The target is a DUF4174 domain-containing protein from Algoriphagus.

Target sequence: MVVLSSNPSLSLEDFRWKNRLLVIFGEEAIDKNLLETQLDEIQERKLIIMRFQNEELVFSTDTLDINVESFLKLKSRNPRADWVLIGLDGGVKSSGKSRDLDLLKTFKRIDSMPMRQSEMRKDRENS

Starting nanobody, numbered sequentially along the chain: EVQLVESGGGLVQPGRSLTLSCAASGFDVYFEAMGWYRQAPGKQRELVAAIHFGETKYADSVKGRFTISRDNAKNSIYLQMNSLRPEDTALYYCAKVKHSSARVMLEEDVDYWGQGTQVTVSS

A model of the two together, with the target as the first chain:
């Protein structure tokens, strides 16, 4: 049987220069009603929100096949964090505890990043 | 705590329509990868239709005839089946799939199955 005639599972590195990630390892503190109302704002920032529990992906705001191993390694390298924010360059830009997780503050952090400011200046000029 | 309860199956004539319903409890269907699968006698269970957020997909054999939908207020998904054919005869299952396989939705990646509801299309 030919495996992976469809796209293969995506590892953490596959998101580099494509998406920002909010990766949650602790309790999710983001109100689901807020997530619903902010989907366009999440997508505008190329943000994917993922939550892992018991070594499984239990929530994602994008429809993707995910290789969880690379995200478990991310967790092990950030053992005191309940969540991490990954920038487009793949680096951890901020992290914290579940009580400090806030979607609107996350947007503000992203909007302060040089790559995000460059995105906002470059509107849809490509052809 | 997680339950998926299908309803709406039955015996229908070719060319007619049926709507299957799946009521979920224990989780919110809006944020989950949900699908309808079917198993005809002697066949492997196959994905028929899938929904996750605003994304849907369909098996080629049902595209244009079946529509998956979601009602967040009732925490339910539906399968509208139009122009039914004898080859659509199968046991239809509602399923919640692991988020890590939300695009491929292989049967082995299903977390929870409903009990199934029989659809029989016979002249």
């Amino acid at each position: 049987m030919v495996v992976l005639s469809s796209n293969p599972s995506l590892s953490l590195e596959d998101f580099r220069w494509k998406n920002r990630l909010l990766v949650i390892f602790g309790e999710e503190a983001i109100d689901k009603n807020l997530l619903e109302t902010q989907l366009d704002e999440i997508q505008e920032r190329k943000l994917i929100i993922m939550r892992f529990q018991n070594e499984e992906l239990v929530f994602s705001t994008d429809t993707l096949d995910i290789n969880v191993e690379s995200f478990l390694k991310l967790k092990s390298r950030n053992p005191r964090a309940d969540w991490v924010l990954i920038g487009l360059d793949g680096g951890v830009k901020s992290s914290g505890k579940s009580r400090d997780l806030d979607l609107l503050k996350t947007f503000k952090r992203i909007d302060s990043m040089p790559m995000r400011q460059s995105e906002m200046r470059k509107d849809r000029e490509n052809s | 705590e997680v339950q998926l309860v299908e309803s709406g199956g039955g015996l229908v004539q070719p060319g007619r329509s049926l709507t299957l319903s799946c009521a979920a409890s224990g989780f919110d269907v809006y944020f989950e990868a949900m699908g309808w699968y079917r198993q005809a006698p002697g066949k492997q269970r196959e994905l028929v239709a899938a929904i996750h957020f605003g994304e849907t997909k369909y098996a080629d054999s049902v595209k244009g005839r079946f529509t998956i939908s979601r009602d967040n207020a009732k925490n339910s998904i539906y399968l509208q089946m139009n122009s039914l054919r004898p080859e659509d005869t199968a046991l239809y299952y509602c399923a919640k799939v692991k988020h890590s396989s939300a695009r491929v939705m292989l049967e082995e990646d299903v977390d929870y199955w409903g009990q199934g509801t029989q659809v029989t299309v016979s002249s």

All structures and outcomes here come from computational prediction, so real binding may behave differently.

## Step 1: F31Y and S100E

We begin with two swaps in the binder, F31Y in CDR1 and S100E in CDR3, and the result is a large predicted loss. Originally, F31 rests against the target's K32, L35 and F59, while S100 touches its L57 and pairs backbone to backbone with its I66. The variant has no reliable pose. An added hydroxyl may disturb the first patch, or a longer, charged side chain may crowd the second. We keep the starting design.

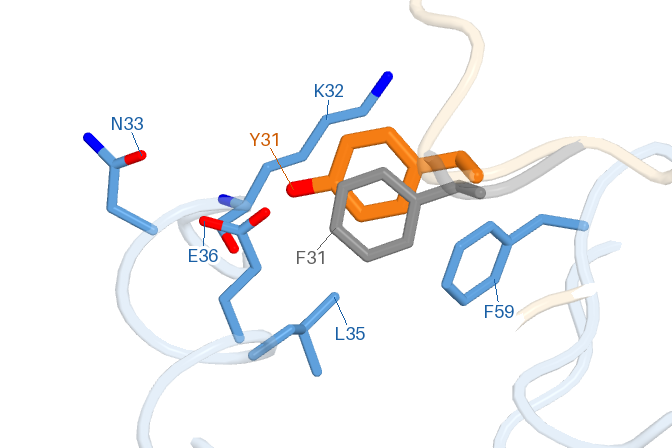
F31Y laid onto the earlier pose, with the old side chain gray, the new one orange, and target residues including K32, L35 and F59 blue. Here and below, any dashes link polar atoms that lie close in one sampled model; the discussion ignores those that don't recur across predictions.

## Step 2: R103G

The CDR3 swap R103G is predicted to destabilize the complex. The arginine lies against target residues N7 and L64, and its backbone hydrogen-bonds to D65. With glycine, the binder's placement becomes uncertain. Removing the side chain probably costs packing and loosens the loop, and the arginine stays.

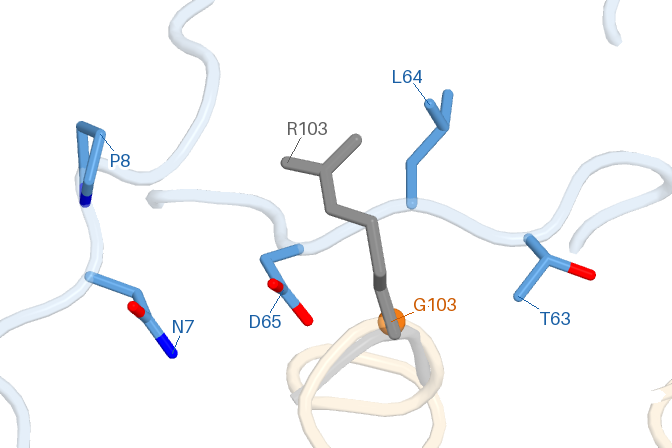
R103G beside the target's N7, L64 and D65.

## Step 3: F31Q

Back in CDR1, F31Q brings a large predicted loss, with no dependable pose. Because this swap comes alone, we can tie the loss to position 31. The target's L35, F59 and the hydrocarbon stem of K32 offer a greasy surface, which likely suits a phenyl ring far better than a polar amide.

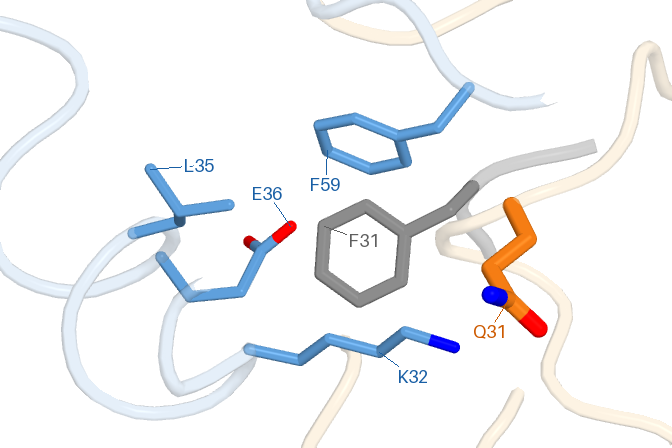
F31Q with target residues K32, L35, E36 and F59.

## Step 4: D28R

What about reversing a charge in CDR1? D28R leaves predicted stability about the same. The aspartate only grazes the target's K32, whereas arginine packs against it, hydrogen-bonds to N33 and forms a salt bridge with E36.

But the pose shifts. The binder's F31 and F53 pick up contacts, while Y30 and S100 each give up some packing and H99 loses its hydrogen bond to target V58. The changes seem to cancel, and the starting design remains the best design so far.

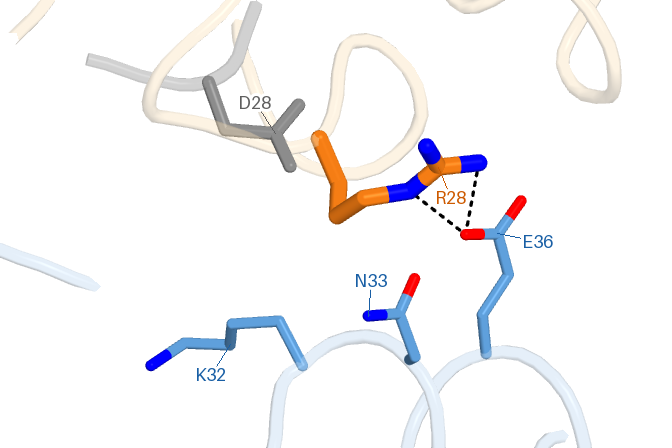
D28R near the target's K32, N33 and E36.

## Step 5: V104S

Next comes V104S in CDR3, which is predicted to stabilize the complex greatly. Valine leans on D65, in a target loop, and hydrogen-bonds to it through the backbone. Serine keeps that bond and adds another from its side chain. A hydroxyl is a more natural partner for a carboxylate than methyl groups are, which plausibly explains the gain. We carry S104 forward.

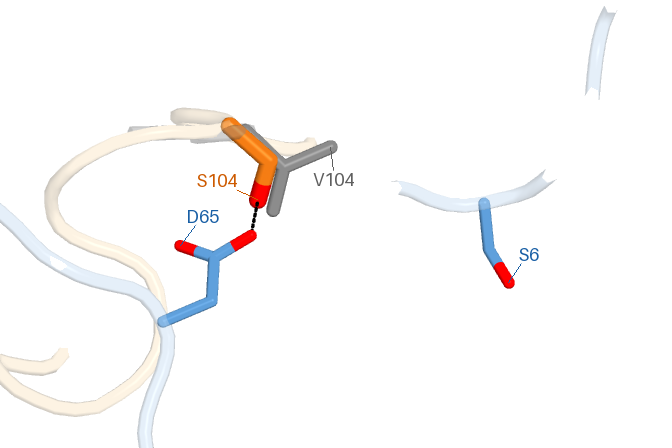
V104S with target residues S6 and D65.

## Step 6: S101L and R103S

Pairing S101L with R103S, both in CDR3, gives a large predicted loss. Beforehand, S101 just brushes the target's L64 and D65, while R103 packs against L64 and bonds to D65 through its backbone. Afterward, there is no trustworthy pose to inspect. Either the added leucine or the missing arginine could unsettle the loop, and we keep neither swap.

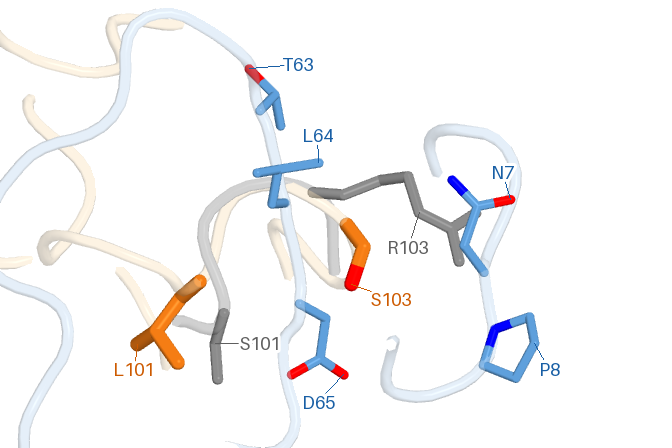
S101L and R103S near the target's N7, L64 and D65.

## Step 7: S100L

In the same loop, S100L is predicted to destabilize the complex severely. The serine sits against target L57, with its main chain hydrogen-bonded to that of I66. With leucine, the binder cannot be placed with confidence. Where two backbones come this close, there may be too little room for a bulky, branched side chain.

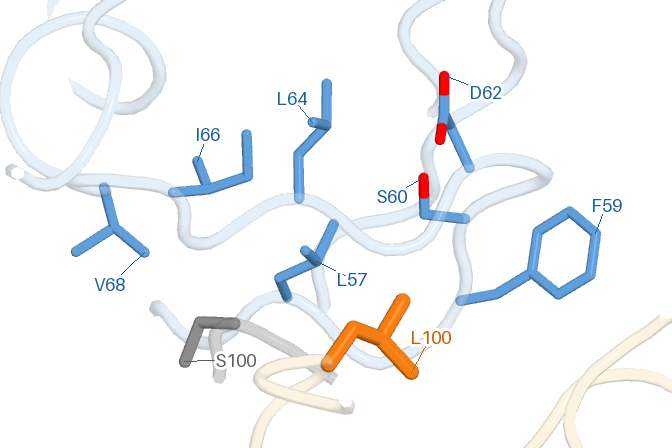
S100L among target residues including L57, F59, L64 and I66.

## Step 8: F31L and A102G

Now we combine F31L in CDR1 with A102G in CDR3, and the predicted loss is large. In the best design so far, F31 contacts the target's K32 and F59, while A102 touches T63 and makes a backbone hydrogen bond to D65. No clear pose emerges for the variant. Leucine is hydrophobic but lacks the flat ring, and glycine trades a methyl group for flexibility, so either could be responsible.

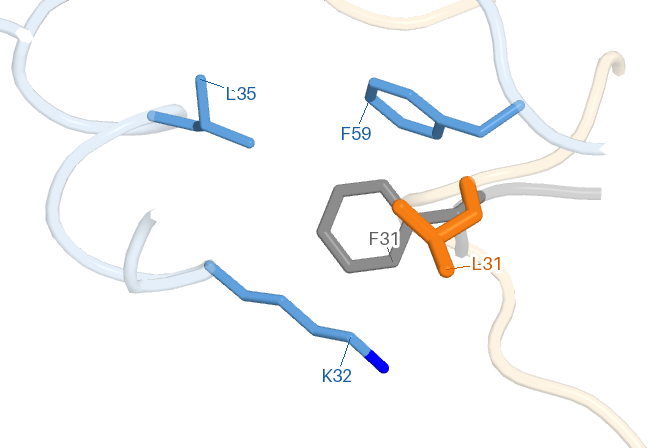
F31L with the target's K32, L35 and F59.

## Step 9: F53Q and R103I

Together, F53Q in CDR2 and R103I in CDR3 are predicted to destabilize the complex sharply. Glutamine replaces a ring that lies against target L39, F59 and T61, and isoleucine puts a branch beside the backbone that bonds to target D65. Lost hydrophobic packing and a strained loop are both possible, but with two swaps and an uncertain pose we cannot choose between them.

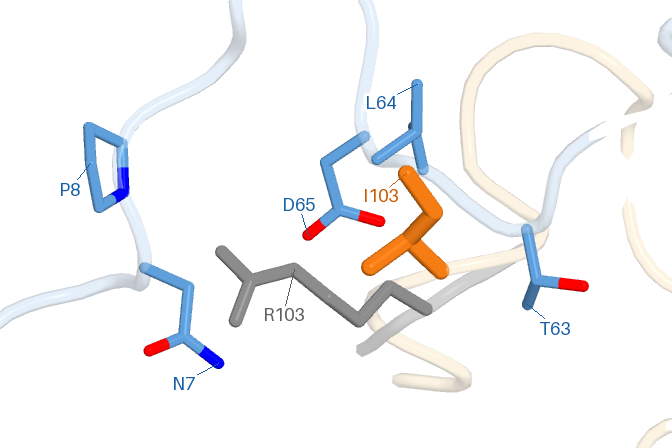
R103I laid onto the earlier pose, near target residues N7, L64 and D65.

## Step 10: S101N and R103S

The CDR3 pair S101N and R103S comes out as a predicted loss. Asparagine stays at the fringe of target L64 and D65, S103 keeps the arginine's contacts with both, and the binder's S104 even gains a contact with target S6. The contacts don't explain this result. It is milder than in step 6, however, which suggests that alongside S103, position 101 takes asparagine more readily than leucine.

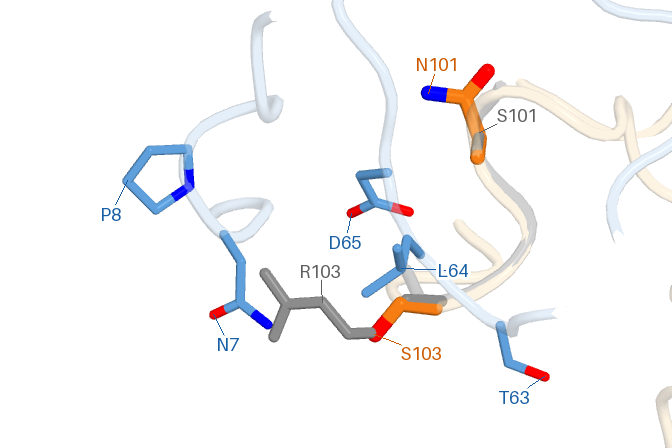
S101N and R103S beside the target's N7, L64 and D65.

## Step 11: F53L

In CDR2, F53L yields a predicted gain. Phenylalanine touches the target's L39, F59 and T61, while leucine settles against T61 and D62. Elsewhere, the binder's F31 gains contact with L35 and E36 on the target helix, although its D28 loses a salt bridge to K32. Perhaps the smaller hydrophobic side chain lets the neighboring CDR1 seat better. This becomes the best design so far.

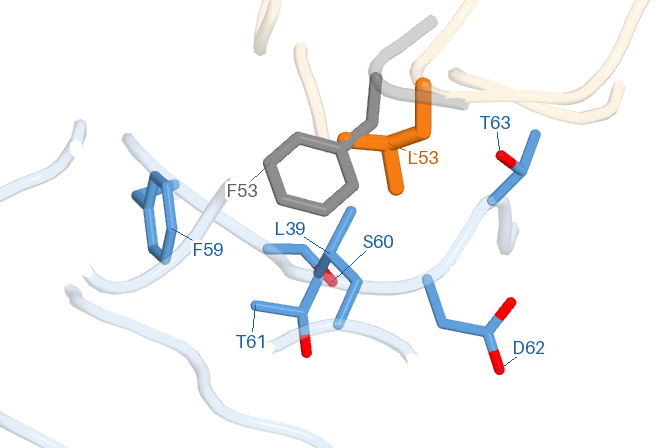
F53L with target residues including L39, F59, T61 and D62.

## Step 12: H99Y and R103G

A large predicted loss follows from H99Y and R103G in CDR3. Histidine lies along the target strand from L57 to F59 and hydrogen-bonds to the backbone of V58. Tyrosine extends that packing to S60 but drops the bond. Glycine keeps its backbone bond to target D65 but gives up packing on T63 and L64, and the binder's A102 loses its bonds to L64 and D65. R103G was already unfavorable alone, so the tyrosine's share is unclear.

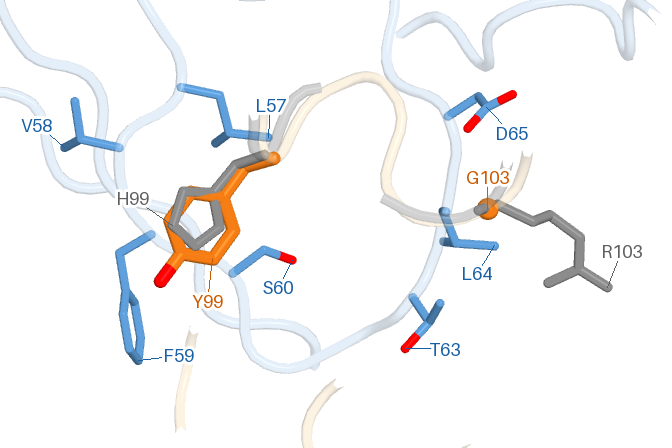
H99Y and R103G with the target's L57 to S60 and T63 to D65.

## Step 13: A33V and G54R

Here A33V in CDR1 comes with G54R in CDR2, and the pair is predicted to stabilize the complex. Position 33 makes no lasting contact with the target before or after. At 54, glycine makes none either, but arginine reaches the target helix, lying on L39 and forming a salt bridge with D40. A few contacts with the target's loop from D62 to L64 are lost. The arginine looks like the source of the gain, though valine could help indirectly. Both swaps go forward.

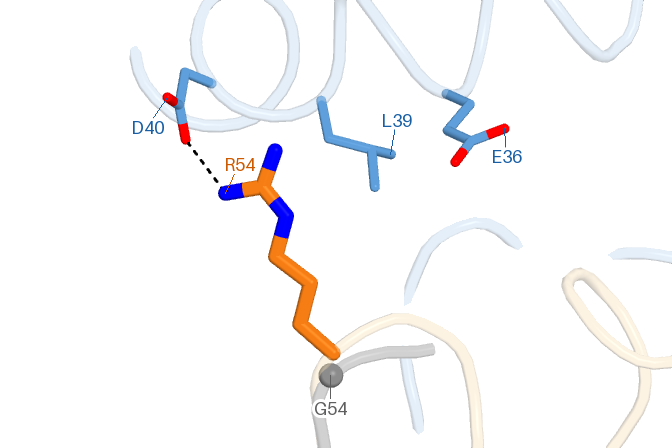
G54R beside target residues E36, L39 and D40.

## Step 14: R103N and S104K

With R103N and S104K in CDR3, predicted stability is essentially unchanged. Lysine keeps the backbone bond to target D65 but replaces serine's side-chain hydrogen bond with packing. Meanwhile, asparagine preserves the arginine's contacts and adds its own hydrogen bond to D65. One position may be taking over the other's job. We continue with R103 and S104.

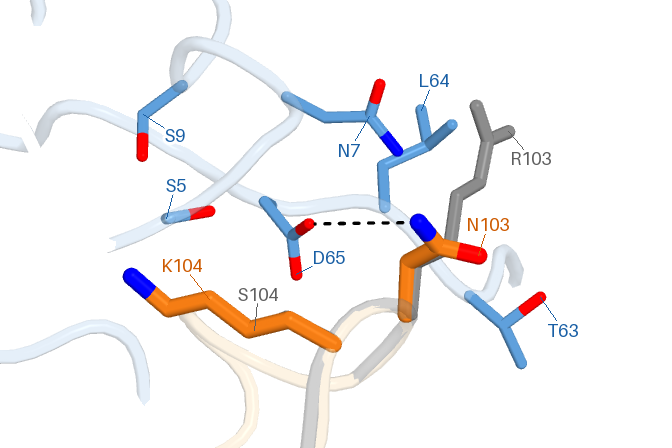
R103N and S104K near the target's N7, L64 and D65.

## Step 15: L53Y and R103Q

L53Y in CDR2 and R103Q in CDR3 are predicted to destabilize the complex substantially. Yet tyrosine keeps leucine's contact with target T61 and adds L39, and glutamine meets L64 and D65 as arginine does. The contacts offer no clear cause. A preference for leucine over a ring at 53 would agree with step 11, but this pair does not isolate it.

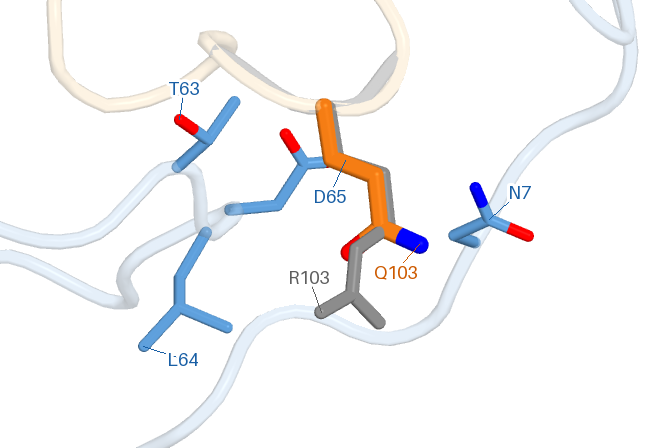
R103Q with target residues N7, T63, L64 and D65.

## Step 16: A102W

The single CDR3 swap A102W produces a large predicted loss. Tryptophan retains alanine's contact with target T63 and its backbone bond to D65, but the rest of the interface rearranges. The binder's S100 loses its backbone pairing with I66, R103 comes off L64, and R54 comes off L39. New contacts from its H52, L53 and N72 apparently cannot compensate. The big ring probably pushes CDR3 out of position.

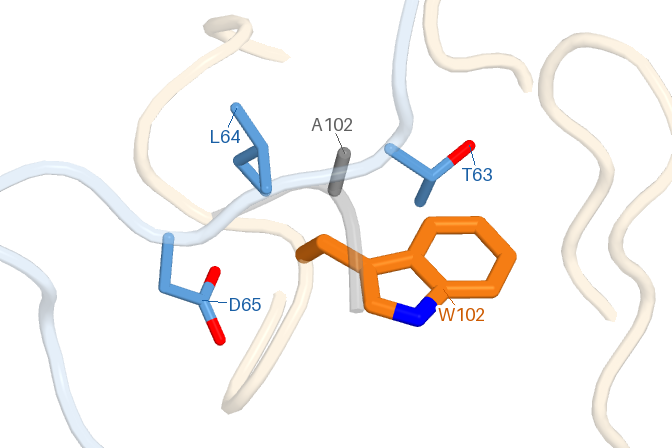
A102W beside the target's T63, L64 and D65.

## Step 17: A102L

And a medium-sized side chain at the same spot? A102L is predicted to destabilize the complex heavily. Where alanine sits against target T63 and bonds to D65, leucine leaves us without a credible pose. Taken with the tryptophan result, this suggests that position 102 has little space to spare, and alanine stays.

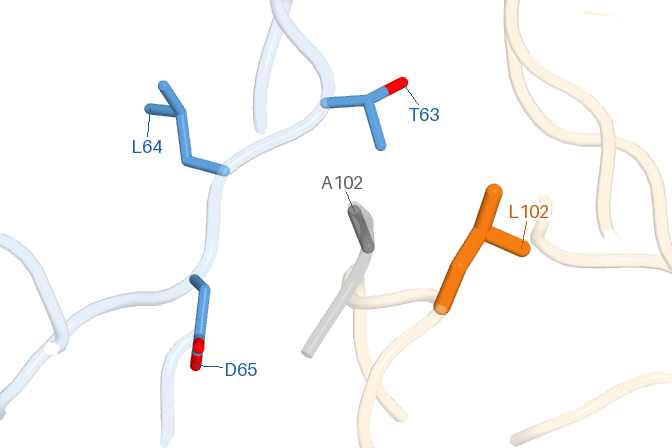
A102L with target residues T63, L64 and D65.

## Step 18: E55K and S101K

Two lysines, from E55K in CDR2 and S101K in CDR3, give a predicted gain. The glutamate at 55 hardly reaches target T63, whereas lysine forms a salt bridge with D62. Position 101 remains peripheral, with lysine skimming the target's S9, L64 and D65. The binder's Y30 and R54 also gain hydrogen bonds to E36, and its L53 picks up L39. Positive charge likely suits this acidic surface, though we cannot divide the credit. We keep both swaps.

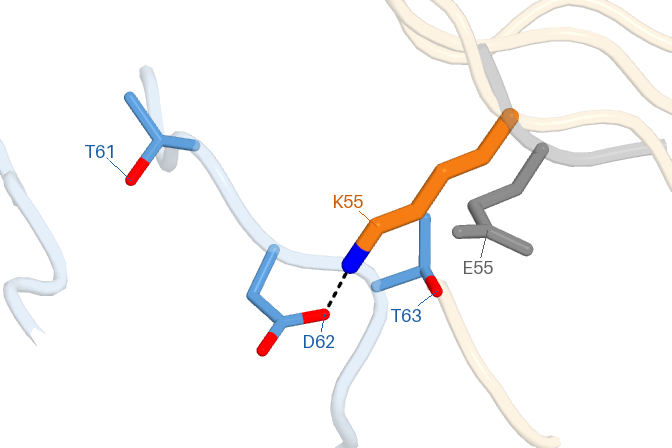
E55K near the target's T61, D62 and T63.

## The overall best design

The design from step 18 ranks highest. It carries A33V, F53L, G54R, E55K, S101K and V104S, which together give a large predicted gain over the start and a confidently modelled interface.

Final sequence: EVQLVESGGGLVQPGRSLTLSCAASGFDVYFEVMGWYRQAPGKQRELVAAIHLRKTKYADSVKGRFTISRDNAKNSIYLQMNSLRPEDTALYYCAKVKHSKARSMLEEDVDYWGQGTQVTVSS

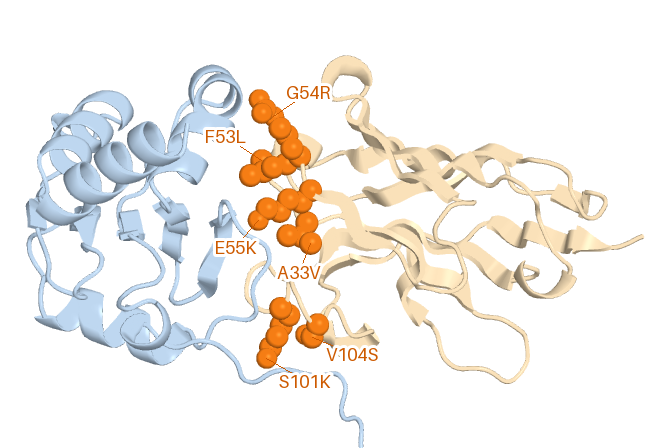
The whole final complex, with the target pale blue, the binder pale orange, and the side chains that differ from the start as orange spheres.

So what does this target want from a binder? At its hydrophobic patch around L35 and F59, the predictions favor phenylalanine at binder position 31, since every variant that replaces it fares much worse. At binder position 53, which meets target L39, F59 and T61, they prefer leucine to phenylalanine. The binder's H99 supplies both packing and a hydrogen bond along the target strand, although it is never swapped alone.

Around that patch, the predictions favor complementary charges and hydrogen bonds. The binder's R54 pairs with target E36 and D40, and its K55 with D62, though each arrives with a second swap. The binder's D28, Y30 and H52 add polar links to the target's K32, E36 and the backbone of S60, respectively.

Along the target loop from T63 to I66, CDR3 holds on largely through its backbone. Here the predictions favor small residues, serine at 100 and alanine at 102, and a side chain that can hydrogen-bond to target D65, as serine at 104 does. They also favor keeping arginine at 103, with the N103 and K104 pair as a roughly equal alternative. What they argue against is bulk at 100 or 102, glycine at 103, and a polar replacement for the ring at 31.